Eighteen Steps Along a Nanobody Interface: Designing Against an Enterococcus DUF1540 Protein

The target is a DUF1540 domain-containing protein from Enterococcus, possibly just one domain of it. The binder is a nanobody, a single antibody domain that reaches its target mostly through three loops, CDR1, CDR2 and CDR3. Residues are numbered by simple counting along each chain, not by an antibody scheme.

Target sequence: MAIYYFNKKTDARGNHEVHVISCTHCPEDALFIGVFSTCEEALHKASTTHTSKSFDGCRYCCKDCHNG

Starting binder sequence: QVQLVESGGGLVQAGGSLRLSCAASGRTSSISVIGWFRQAPGKEREIVGAISWSGGLTYYADSVRGRVTISRDYAQNTVYLQMNSLKPEDTAVYYCAAAGPNDYASGMSPNDYSYWGQGTQVTVSS

Co-folded model of the target and the binder:
Amino acid sequence: MAIYYFNKKTDARGNHEVHVISCTHCPEDALFIGVFSTCEEALHKASTTHTSKSFDGCRYCCKDCHNG
Amino acid sequence: QVQLVESGGGLVQAGGSLRLSCAASGRTSSISVIGWFRQAPGKEREIVGAISWSGGLTYYADSVRGRVTISRDYAQNTVYLQMNSLKPEDTAVYYCAAAGPNDYASGMSPNDYSYWGQGTQVTVSS
């Protein structure tokens, strides 16, 4: 289980990056997603909660979910 | 090396409030997150909540949500756990713990934290 947030600001491709709380690349300006076993679950929750937003995993702390 | 010292524990009546402090010293620039844990007699250590070292991100366990607040004083390198509406079930030894940038995966498990304080006892009487 890990604590997940997403960056309020989008990256160059228009995606909000998803991070765990301890990630050194996690911005201070982020929103709480929830506690999940995998980054796939966190991305799904974020996408279903924020249907107008696109999400991508952080290349460091969520690399299994990183596409950018 | 990071050193953590908890303080502020004590005896309090049910319904009361208590503020715990976690003073960090040493190589504090290596901290990514501070977690608060508690351990009641005969139970495993459980997370109470966590705060990113930058101070902008917090997490609270369901058992305490709405009753606790975690904050950071950047000038003193100190993290606080404010506990309100205390119940006898909150009786435990409370620990603060720190994870480094590369020591960490989740923030939820005691095993994710490399540095621990010695603990401070909180006792809530009915």

Nothing here was measured: the structures come from a prediction model, and each verdict on binding is a calculation from how that model judged the interface.

In the modelled starting complex, the nanobody sits on a largely nonpolar patch of the target. CDR2 supplies Leu57, against the target's Tyr5 and Ala30, and Tyr59, against its Ile3, Phe32 and Val35. Between them, the backbone of Thr58 hydrogen-bonds to the target's Tyr5. From CDR1, Ser32 and Val33 meet the target's Ser22, and Val33 also reaches Ile21. From CDR3, Pro101 touches Thr24, Tyr104 covers Val20 and Ser22, and Met108 rests on Met1, Ile3 and Val35. Ser106 pairs backbone to backbone with the target's Ile3, while its side chain hydrogen-bonds to the backbone of Met1 and lies against Ala2.

Each variant below was built on the incumbent, the best design up to that point, and judged against it.

1. The first mutation was tyrosine 59 to lysine, in CDR2. The tyrosine lay against the target's Ile3, Phe32 and Val35. With lysine there, the overall complex was predicted to be more loosely bound, so the starting design remained the incumbent. The model did not place the lysine reliably, so its new contacts can't be read. A likely reason is that lysine brings a charge, and no aromatic ring, to a nonpolar part of the target.

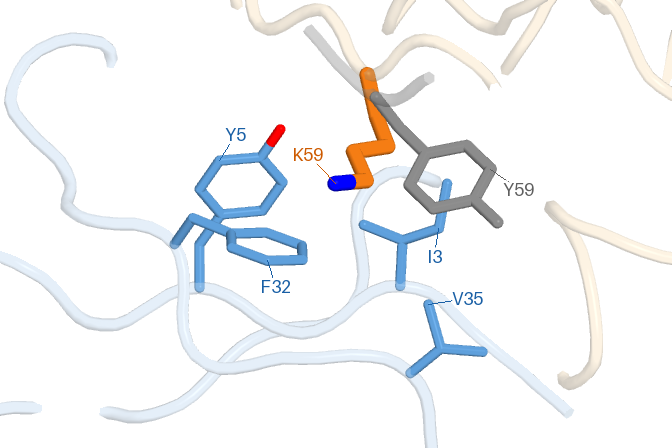
Close-up of tyrosine 59 to lysine, with the old side chain in gray, the new one in orange and the target's Ile3, Tyr5, Phe32 and Val35 in blue. These views use one predicted model apiece and draw its polar contacts as dashes; some don't hold up in repeat predictions, and the text doesn't count them.

2. This variant paired tyrosine 59 to asparagine with serine 106 to asparagine, in CDR3. Tyr59 had the nonpolar contacts just described; Ser106 held the target's Met1 and Ile3 by hydrogen bonds and touched Ala2. The double variant was predicted to engage the target far less strongly than the incumbent, which stayed in place. Neither asparagine had a dependable position. Losing the ring at 59 probably hurt, but the two mutations came together, so the damage can't be divided between them.

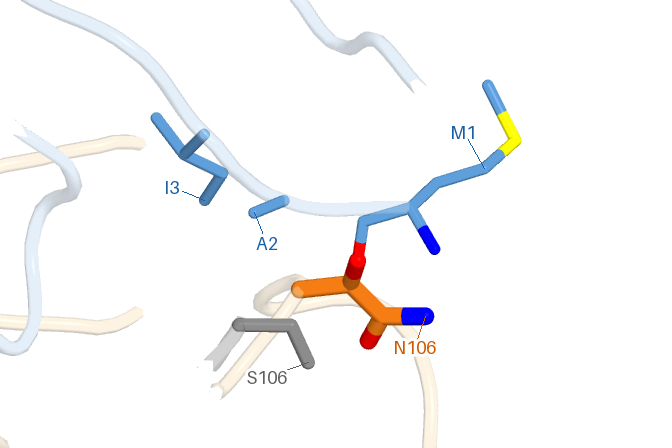
Close-up of serine 106 to asparagine, with the target's Met1, Ala2 and Ile3.

3. Next came methionine 108 to glutamate, in CDR3. The methionine rested on the target's Met1, Ile3 and Val35. By the model's reckoning, the mutation appears to be neutral, and the incumbent was kept. Glu108 still met Ile3 but no longer Met1 or Val35. Elsewhere, Leu57 shifted from the target's Ala30 to Ile21, and Ser32 let go of Ser22. These contacts don't explain why a charge was tolerated here.

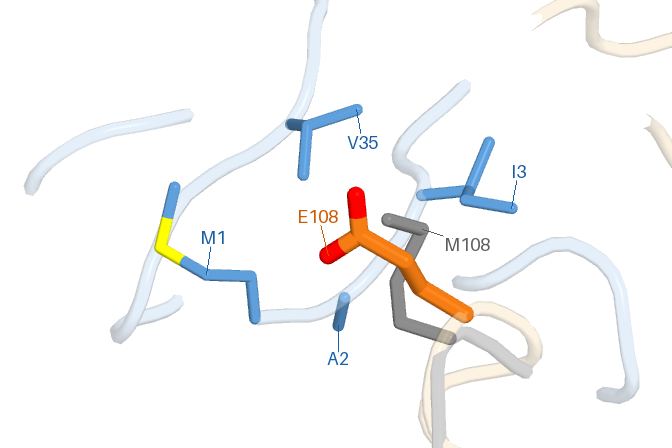
Close-up of methionine 108 to glutamate, with the target's Met1, Ala2, Ile3 and Val35.

4. Two mutations came together here: alanine 50 to isoleucine, in CDR2, and methionine 108 to isoleucine. Ala50 only grazed the target's Ile21, while Met108 covered Met1, Ile3 and Val35. With both changes, the overall complex was predicted to be just as tightly bound, and the incumbent stood. Ile108 kept Ile3 and Val35 but not Met1, and Ile50 made only glancing contact with Ile3 and Ile21. One nonpolar side chain replacing another at 108 may account for the small effect.

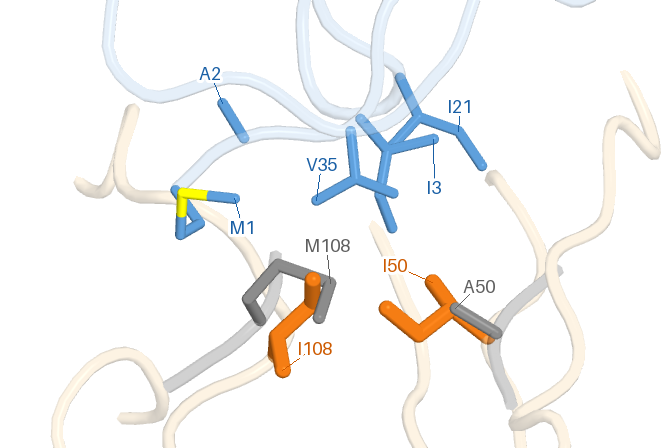
Close-up of methionine 108 to isoleucine and alanine 50 to isoleucine, with the target's Met1, Ala2, Ile3, Ile21 and Val35.

5. This variant combined serine 32 to asparagine, in CDR1, with leucine 57 to phenylalanine, in CDR2. Ser32 touched the target's Ser22, and Leu57 sat against Tyr5 and Ala30. The variant was predicted to engage the target less strongly than the incumbent, which was retained. Neither new side chain was placed with confidence. Phenylalanine may be too large for leucine's spot, though this pair alone can't separate its effect from asparagine's.

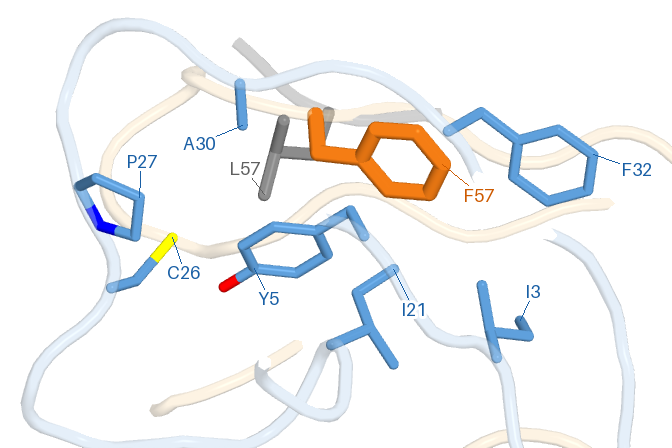
Close-up of leucine 57 to phenylalanine, with the target's Ile3, Tyr5, Ile21, Cys26, Pro27, Ala30 and Phe32.

6. Glycine 56 to histidine came next, also in CDR2. The glycine had no steady contact with the target. The mutation was computed to be neutral for binding, and the incumbent stayed. His56 did gain something: a hydrogen bond to the target's Glu28, along with close packing against it. Meanwhile Leu57 exchanged Ala30 for Cys26. That exchange may have offset the gain, but this is only a guess.

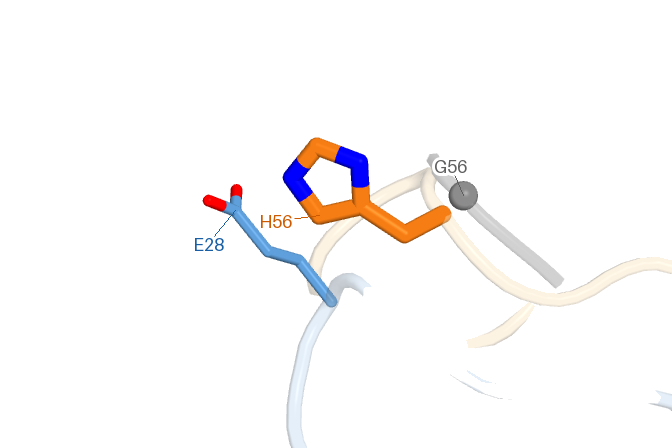
Close-up of glycine 56 to histidine, with the target's Glu28.

7. The same position was then changed from glycine 56 to asparagine, again starting from a residue without steady target contact. With asparagine, the overall complex was predicted to be just as tightly bound, and the incumbent was unchanged. Asn56 lay against the target's Glu28, and Leu57 again lost Ala30. Both polar side chains tried here reached Glu28, and neither contact brought a predicted benefit.

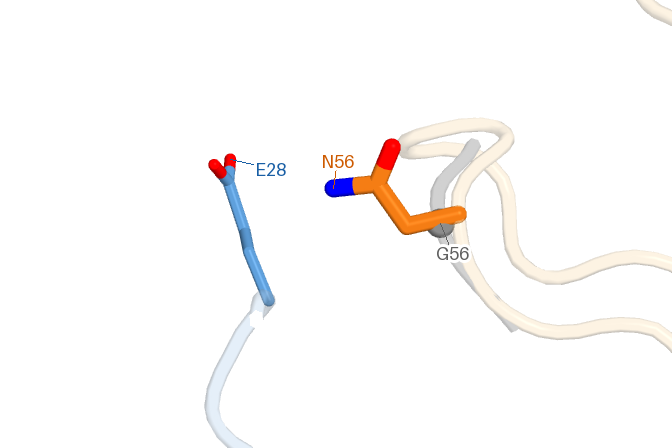
Close-up of glycine 56 to asparagine, with the target's Glu28.

8. Leucine 57 to tryptophan was tested alone. The leucine sat against the target's Tyr5 and Ala30. The tryptophan variant was predicted to engage the target less strongly than the incumbent, which held its place. No trustworthy position emerged for the new ring. Tryptophan is much bulkier than leucine, so size is the likeliest problem, and that reading also fits the earlier variant carrying phenylalanine.

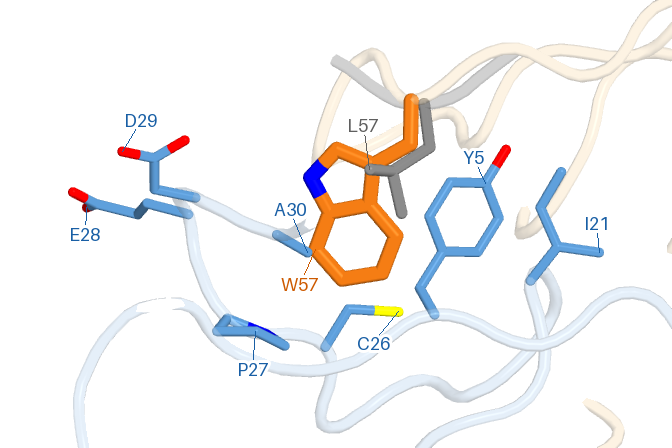
Close-up of leucine 57 to tryptophan, with the target's Tyr5, Ile21, Cys26, Pro27, Glu28, Asp29 and Ala30.

9. Serine 54 to tyrosine tested another CDR2 residue, one that only brushed the target's Glu28. The change was predicted to be neutral, leaving the incumbent as it was. Despite its much larger side chain, Tyr54 also did no more than brush Glu28. With the contact essentially unchanged, a flat result is unsurprising.

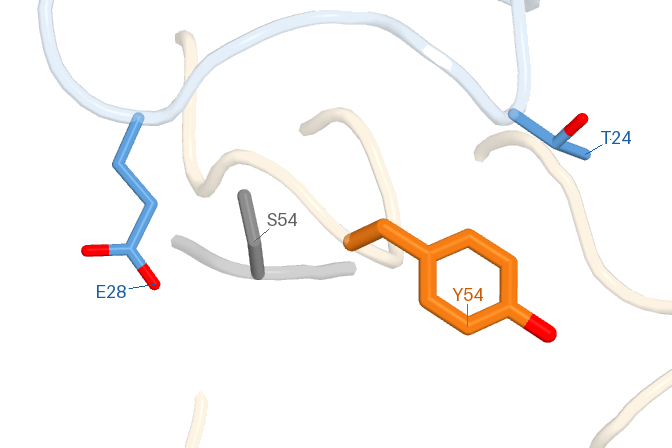
Close-up of serine 54 to tyrosine, with the target's Thr24 and Glu28.

10. In CDR3, glycine 100 to aspartate was joined by proline 101 to glutamate. Gly100 had no steady target contact, while Pro101 touched the target's Thr24. With both mutations, the overall complex was predicted to be just as tightly bound, so neither was carried forward. Asp100 still made no steady contact, Glu101 merely grazed Thr24, and Leu57 picked up Cys26. The proline's contact with Thr24 seems to have mattered little.

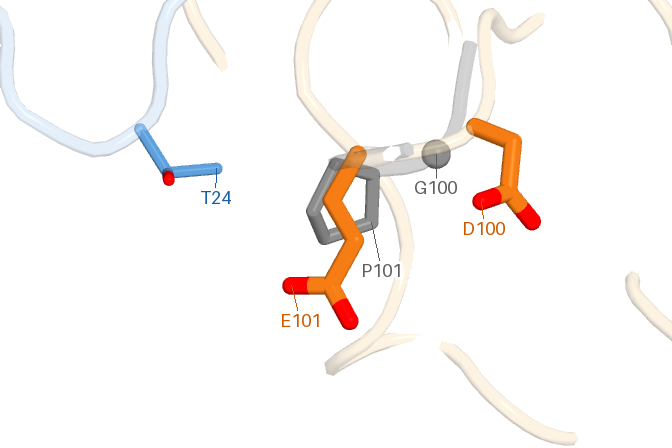
Close-up of proline 101 to glutamate and glycine 100 to aspartate, with the target's Thr24.

11. Glycine 55 to valine returned to CDR2, at a residue with no steady target contact. The valine variant was predicted to engage the target more strongly than the incumbent, so it became the new one, and Val55 was carried forward. The valine packed against the target's Glu28. Glycine has no side chain to offer, so the added nonpolar surface is a plausible source of the gain.

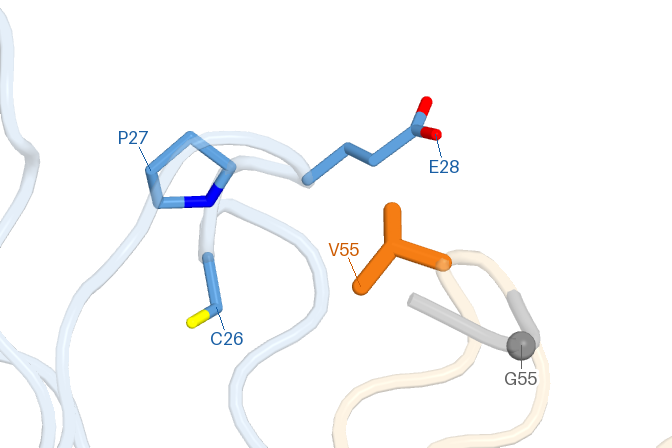
Close-up of glycine 55 to valine, with the old binder laid onto the new pose and the target's Cys26, Pro27 and Glu28 shown.

12. With Val55 in place, methionine 108 to phenylalanine was tried. In this incumbent, the methionine met the target's Ile3 and Val35. The mutation was predicted to make no real difference, and methionine was kept. Phe108 covered Ile3 and Val35 and also reached Met1. An aromatic ring evidently suits this nonpolar spot in the model, but no better than methionine does.

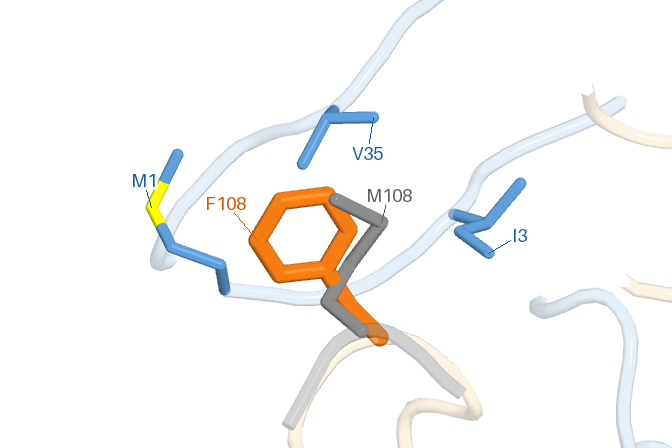
Close-up of methionine 108 to phenylalanine, with the target's Met1, Ile3 and Val35.

13. Proline 101 to glutamate was now tested by itself. In the current incumbent, the proline had no steady contact with the target. With glutamate, the overall complex was predicted to be just as tightly bound, and the incumbent remained. Glu101 made no steady contact either, although Ser52 of the binder lost its touch on the target's Ile21. A residue this far from the target has little direct influence to exert.

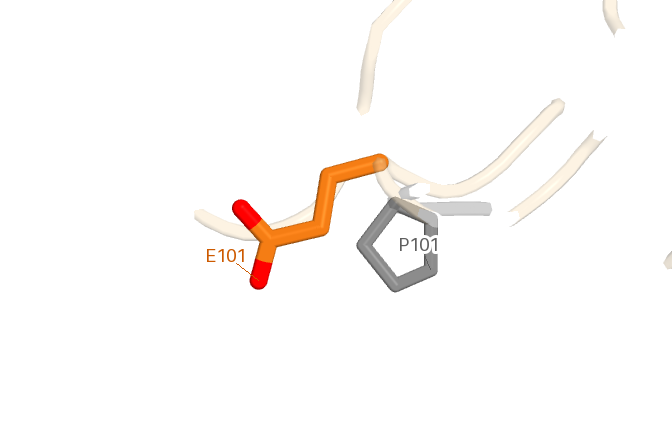
Close-up of proline 101 to glutamate, where no target residue is near enough to be drawn.

14. Aspartate 103 to tyrosine followed, in CDR3. The aspartate barely reached the target's Ser22. The tyrosine variant was predicted to engage the target as strongly as the incumbent, no more and no less, so aspartate was retained. Tyr103 gained contacts with the target's Cys23, Tyr60 and Cys61, while Ser52 lost Ile21. The contacts don't show why such a visible gain brought no predicted improvement.

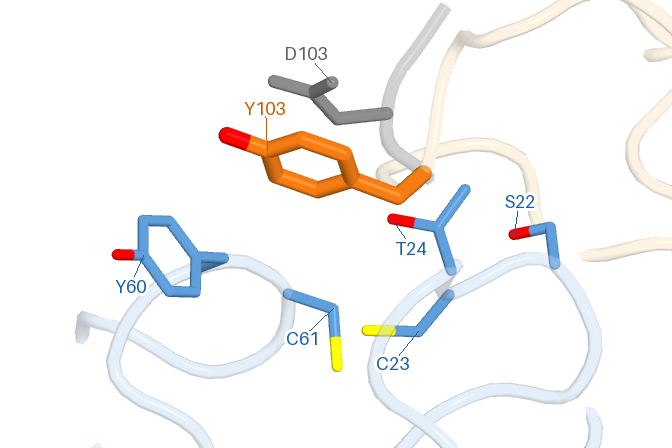
Close-up of aspartate 103 to tyrosine, with the target's Ser22, Cys23, Thr24, Tyr60 and Cys61.

15. Alanine 99 to glycine was combined with glycine 100 to aspartate. Neither original residue had steady contact with the target. Together the mutations were predicted to improve binding, and both were carried into a new incumbent. Still, neither Gly99 nor Asp100 touched the target steadily. Tyr104 gained the target's Cys23, while Ser52 lost Ile21. The effect may be indirect, through the shape of CDR3, but the contacts don't settle that or say which mutation mattered.

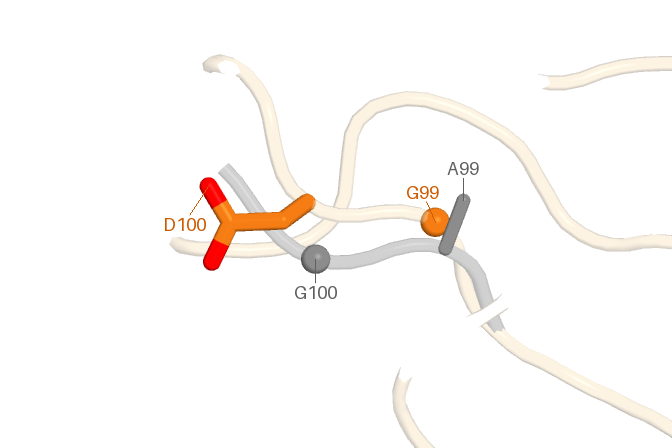
Close-up of alanine 99 to glycine and glycine 100 to aspartate, where no target residue is near enough to be drawn.

16. Serine 106 to glycine revisited a CDR3 position. In this incumbent, the serine only skimmed the target's Ile21 and Ser22. With glycine, the overall complex was predicted to be more tightly bound, and Gly106 joined the incumbent. It paired backbone to backbone with the target's Ile3, and Met108 gained Ala2. Glycine's lack of a side chain gives the backbone more freedom, which may have helped that pairing form.

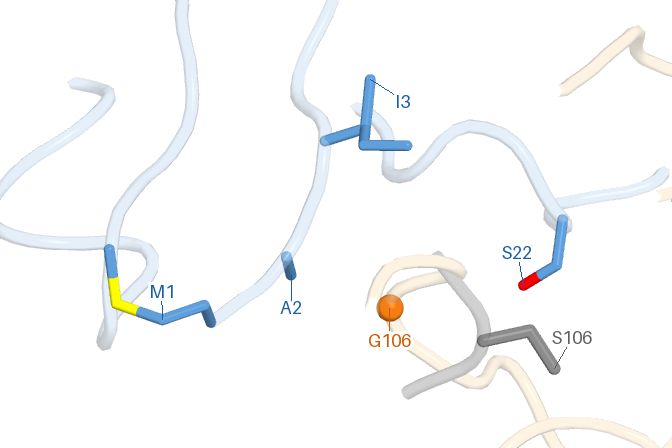
Close-up of serine 106 to glycine, with the target's Met1, Ala2, Ile3 and Ser22.

17. Valine 33 to methionine, in CDR1, was paired with leucine 57 to phenylalanine. Val33 touched the target's Ile21 and Ser22; Leu57 touched Tyr5 and Ala30. The variant was predicted to engage the target less strongly than the incumbent, which stayed. Met33 kept only Ser22. Phe57 met Tyr5, Ile21, Ala30 and Phe32, Val55 gained Cys26, and Tyr104 gained a hydrogen bond to His25. But Thr58 lost its backbone hydrogen bond to Tyr5, and Met108 lost Ala2. Fitting the larger ring may have cost those contacts, though Met33 could share the blame.

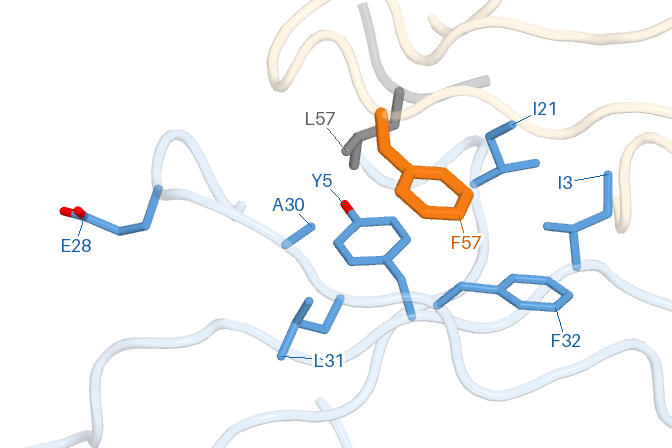
Close-up of leucine 57 to phenylalanine, with the target's Ile3, Tyr5, Ile21, Glu28, Ala30, Leu31 and Phe32.

18. The last variant joined tyrosine 59 to arginine with tyrosine 104 to valine. Tyr59 covered the target's Ile3, Phe32 and Val35, and Tyr104 covered Cys23, Tyr60 and Cys61. The pair was predicted to compromise binding severely, and the incumbent was kept. Neither replacement had a reliable position. Both mutations remove an aromatic ring, and arginine adds a charge, so a loss is understandable, but its shares can't be assigned.

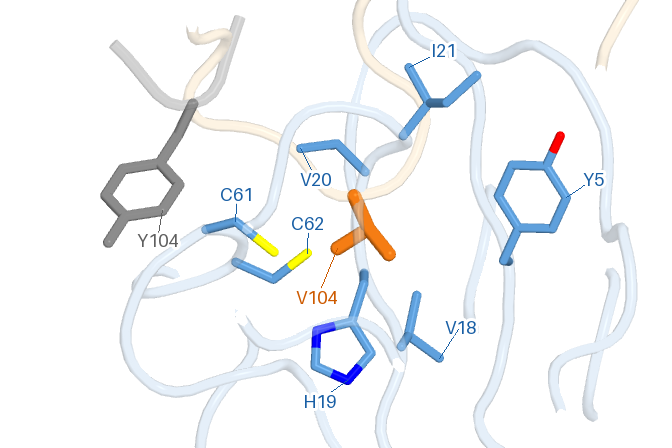
Close-up of tyrosine 104 to valine, laid onto the earlier design's pose, with the target's Tyr5, Val18, His19, Val20, Ile21, Cys61 and Cys62.

The best design overall was therefore the one from variant 16, carrying valine 55, glycine 99, aspartate 100 and glycine 106. It was predicted to bind far better than the starting design, and the model was confident in its interface.

Final binder sequence: QVQLVESGGGLVQAGGSLRLSCAASGRTSSISVIGWFRQAPGKEREIVGAISWSVGLTYYADSVRGRVTISRDYAQNTVYLQMNSLKPEDTAVYYCAAGDPNDYAGGMSPNDYSYWGQGTQVTVSS

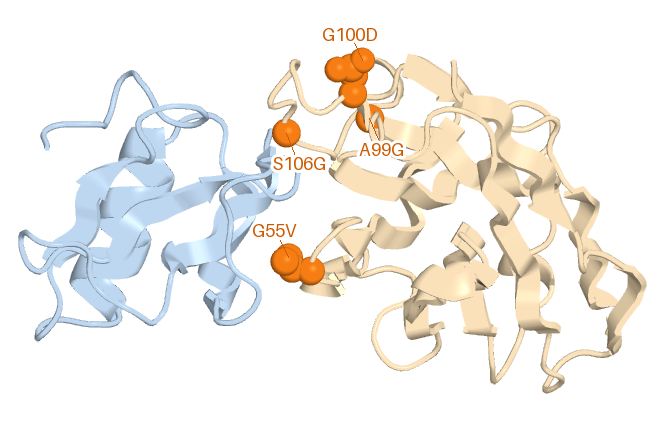
The whole final complex, with the target in pale blue, the binder in pale orange and the side chains that differ from the start as orange spheres.

What does this target want from a binder? The predictions favor a nonpolar CDR2 core. Position 59 should keep its tyrosine over the target's Ile3, Phe32 and Val35: lysine alone weakened predicted binding, and the asparagine and arginine variants, each with a second mutation, fared much worse. Position 57 favors leucine against Tyr5 and Ala30. Tryptophan alone was unfavorable, and phenylalanine was present in two weaker variants, though never by itself. Position 55 favors valine, which in the final model packs against Pro27 and Glu28.

In CDR3, position 106 favors glycine, with its backbone paired to the target's Ile3. Position 104 probably merits its tyrosine, which covers Cys23, Tyr60 and Cys61, but its only replacement was tested alongside a change at 59. Glycine 99 and aspartate 100 are best kept as a pair, since only their combination was predicted to help.

Position 108 is forgiving: glutamate and phenylalanine were each neutral alone, as was isoleucine alongside a change at 50. Positions 54, 56, 101 and 103 also offered no predicted gain from the changes tried.

The things to avoid are polar or charged replacements at 59 and oversized rings at 57. It is also wise not to count contacts as progress in themselves: new ones at 56 and 103 earned nothing in the predictions, while the pair at 99 and 100 helped without steadily touching the target at all.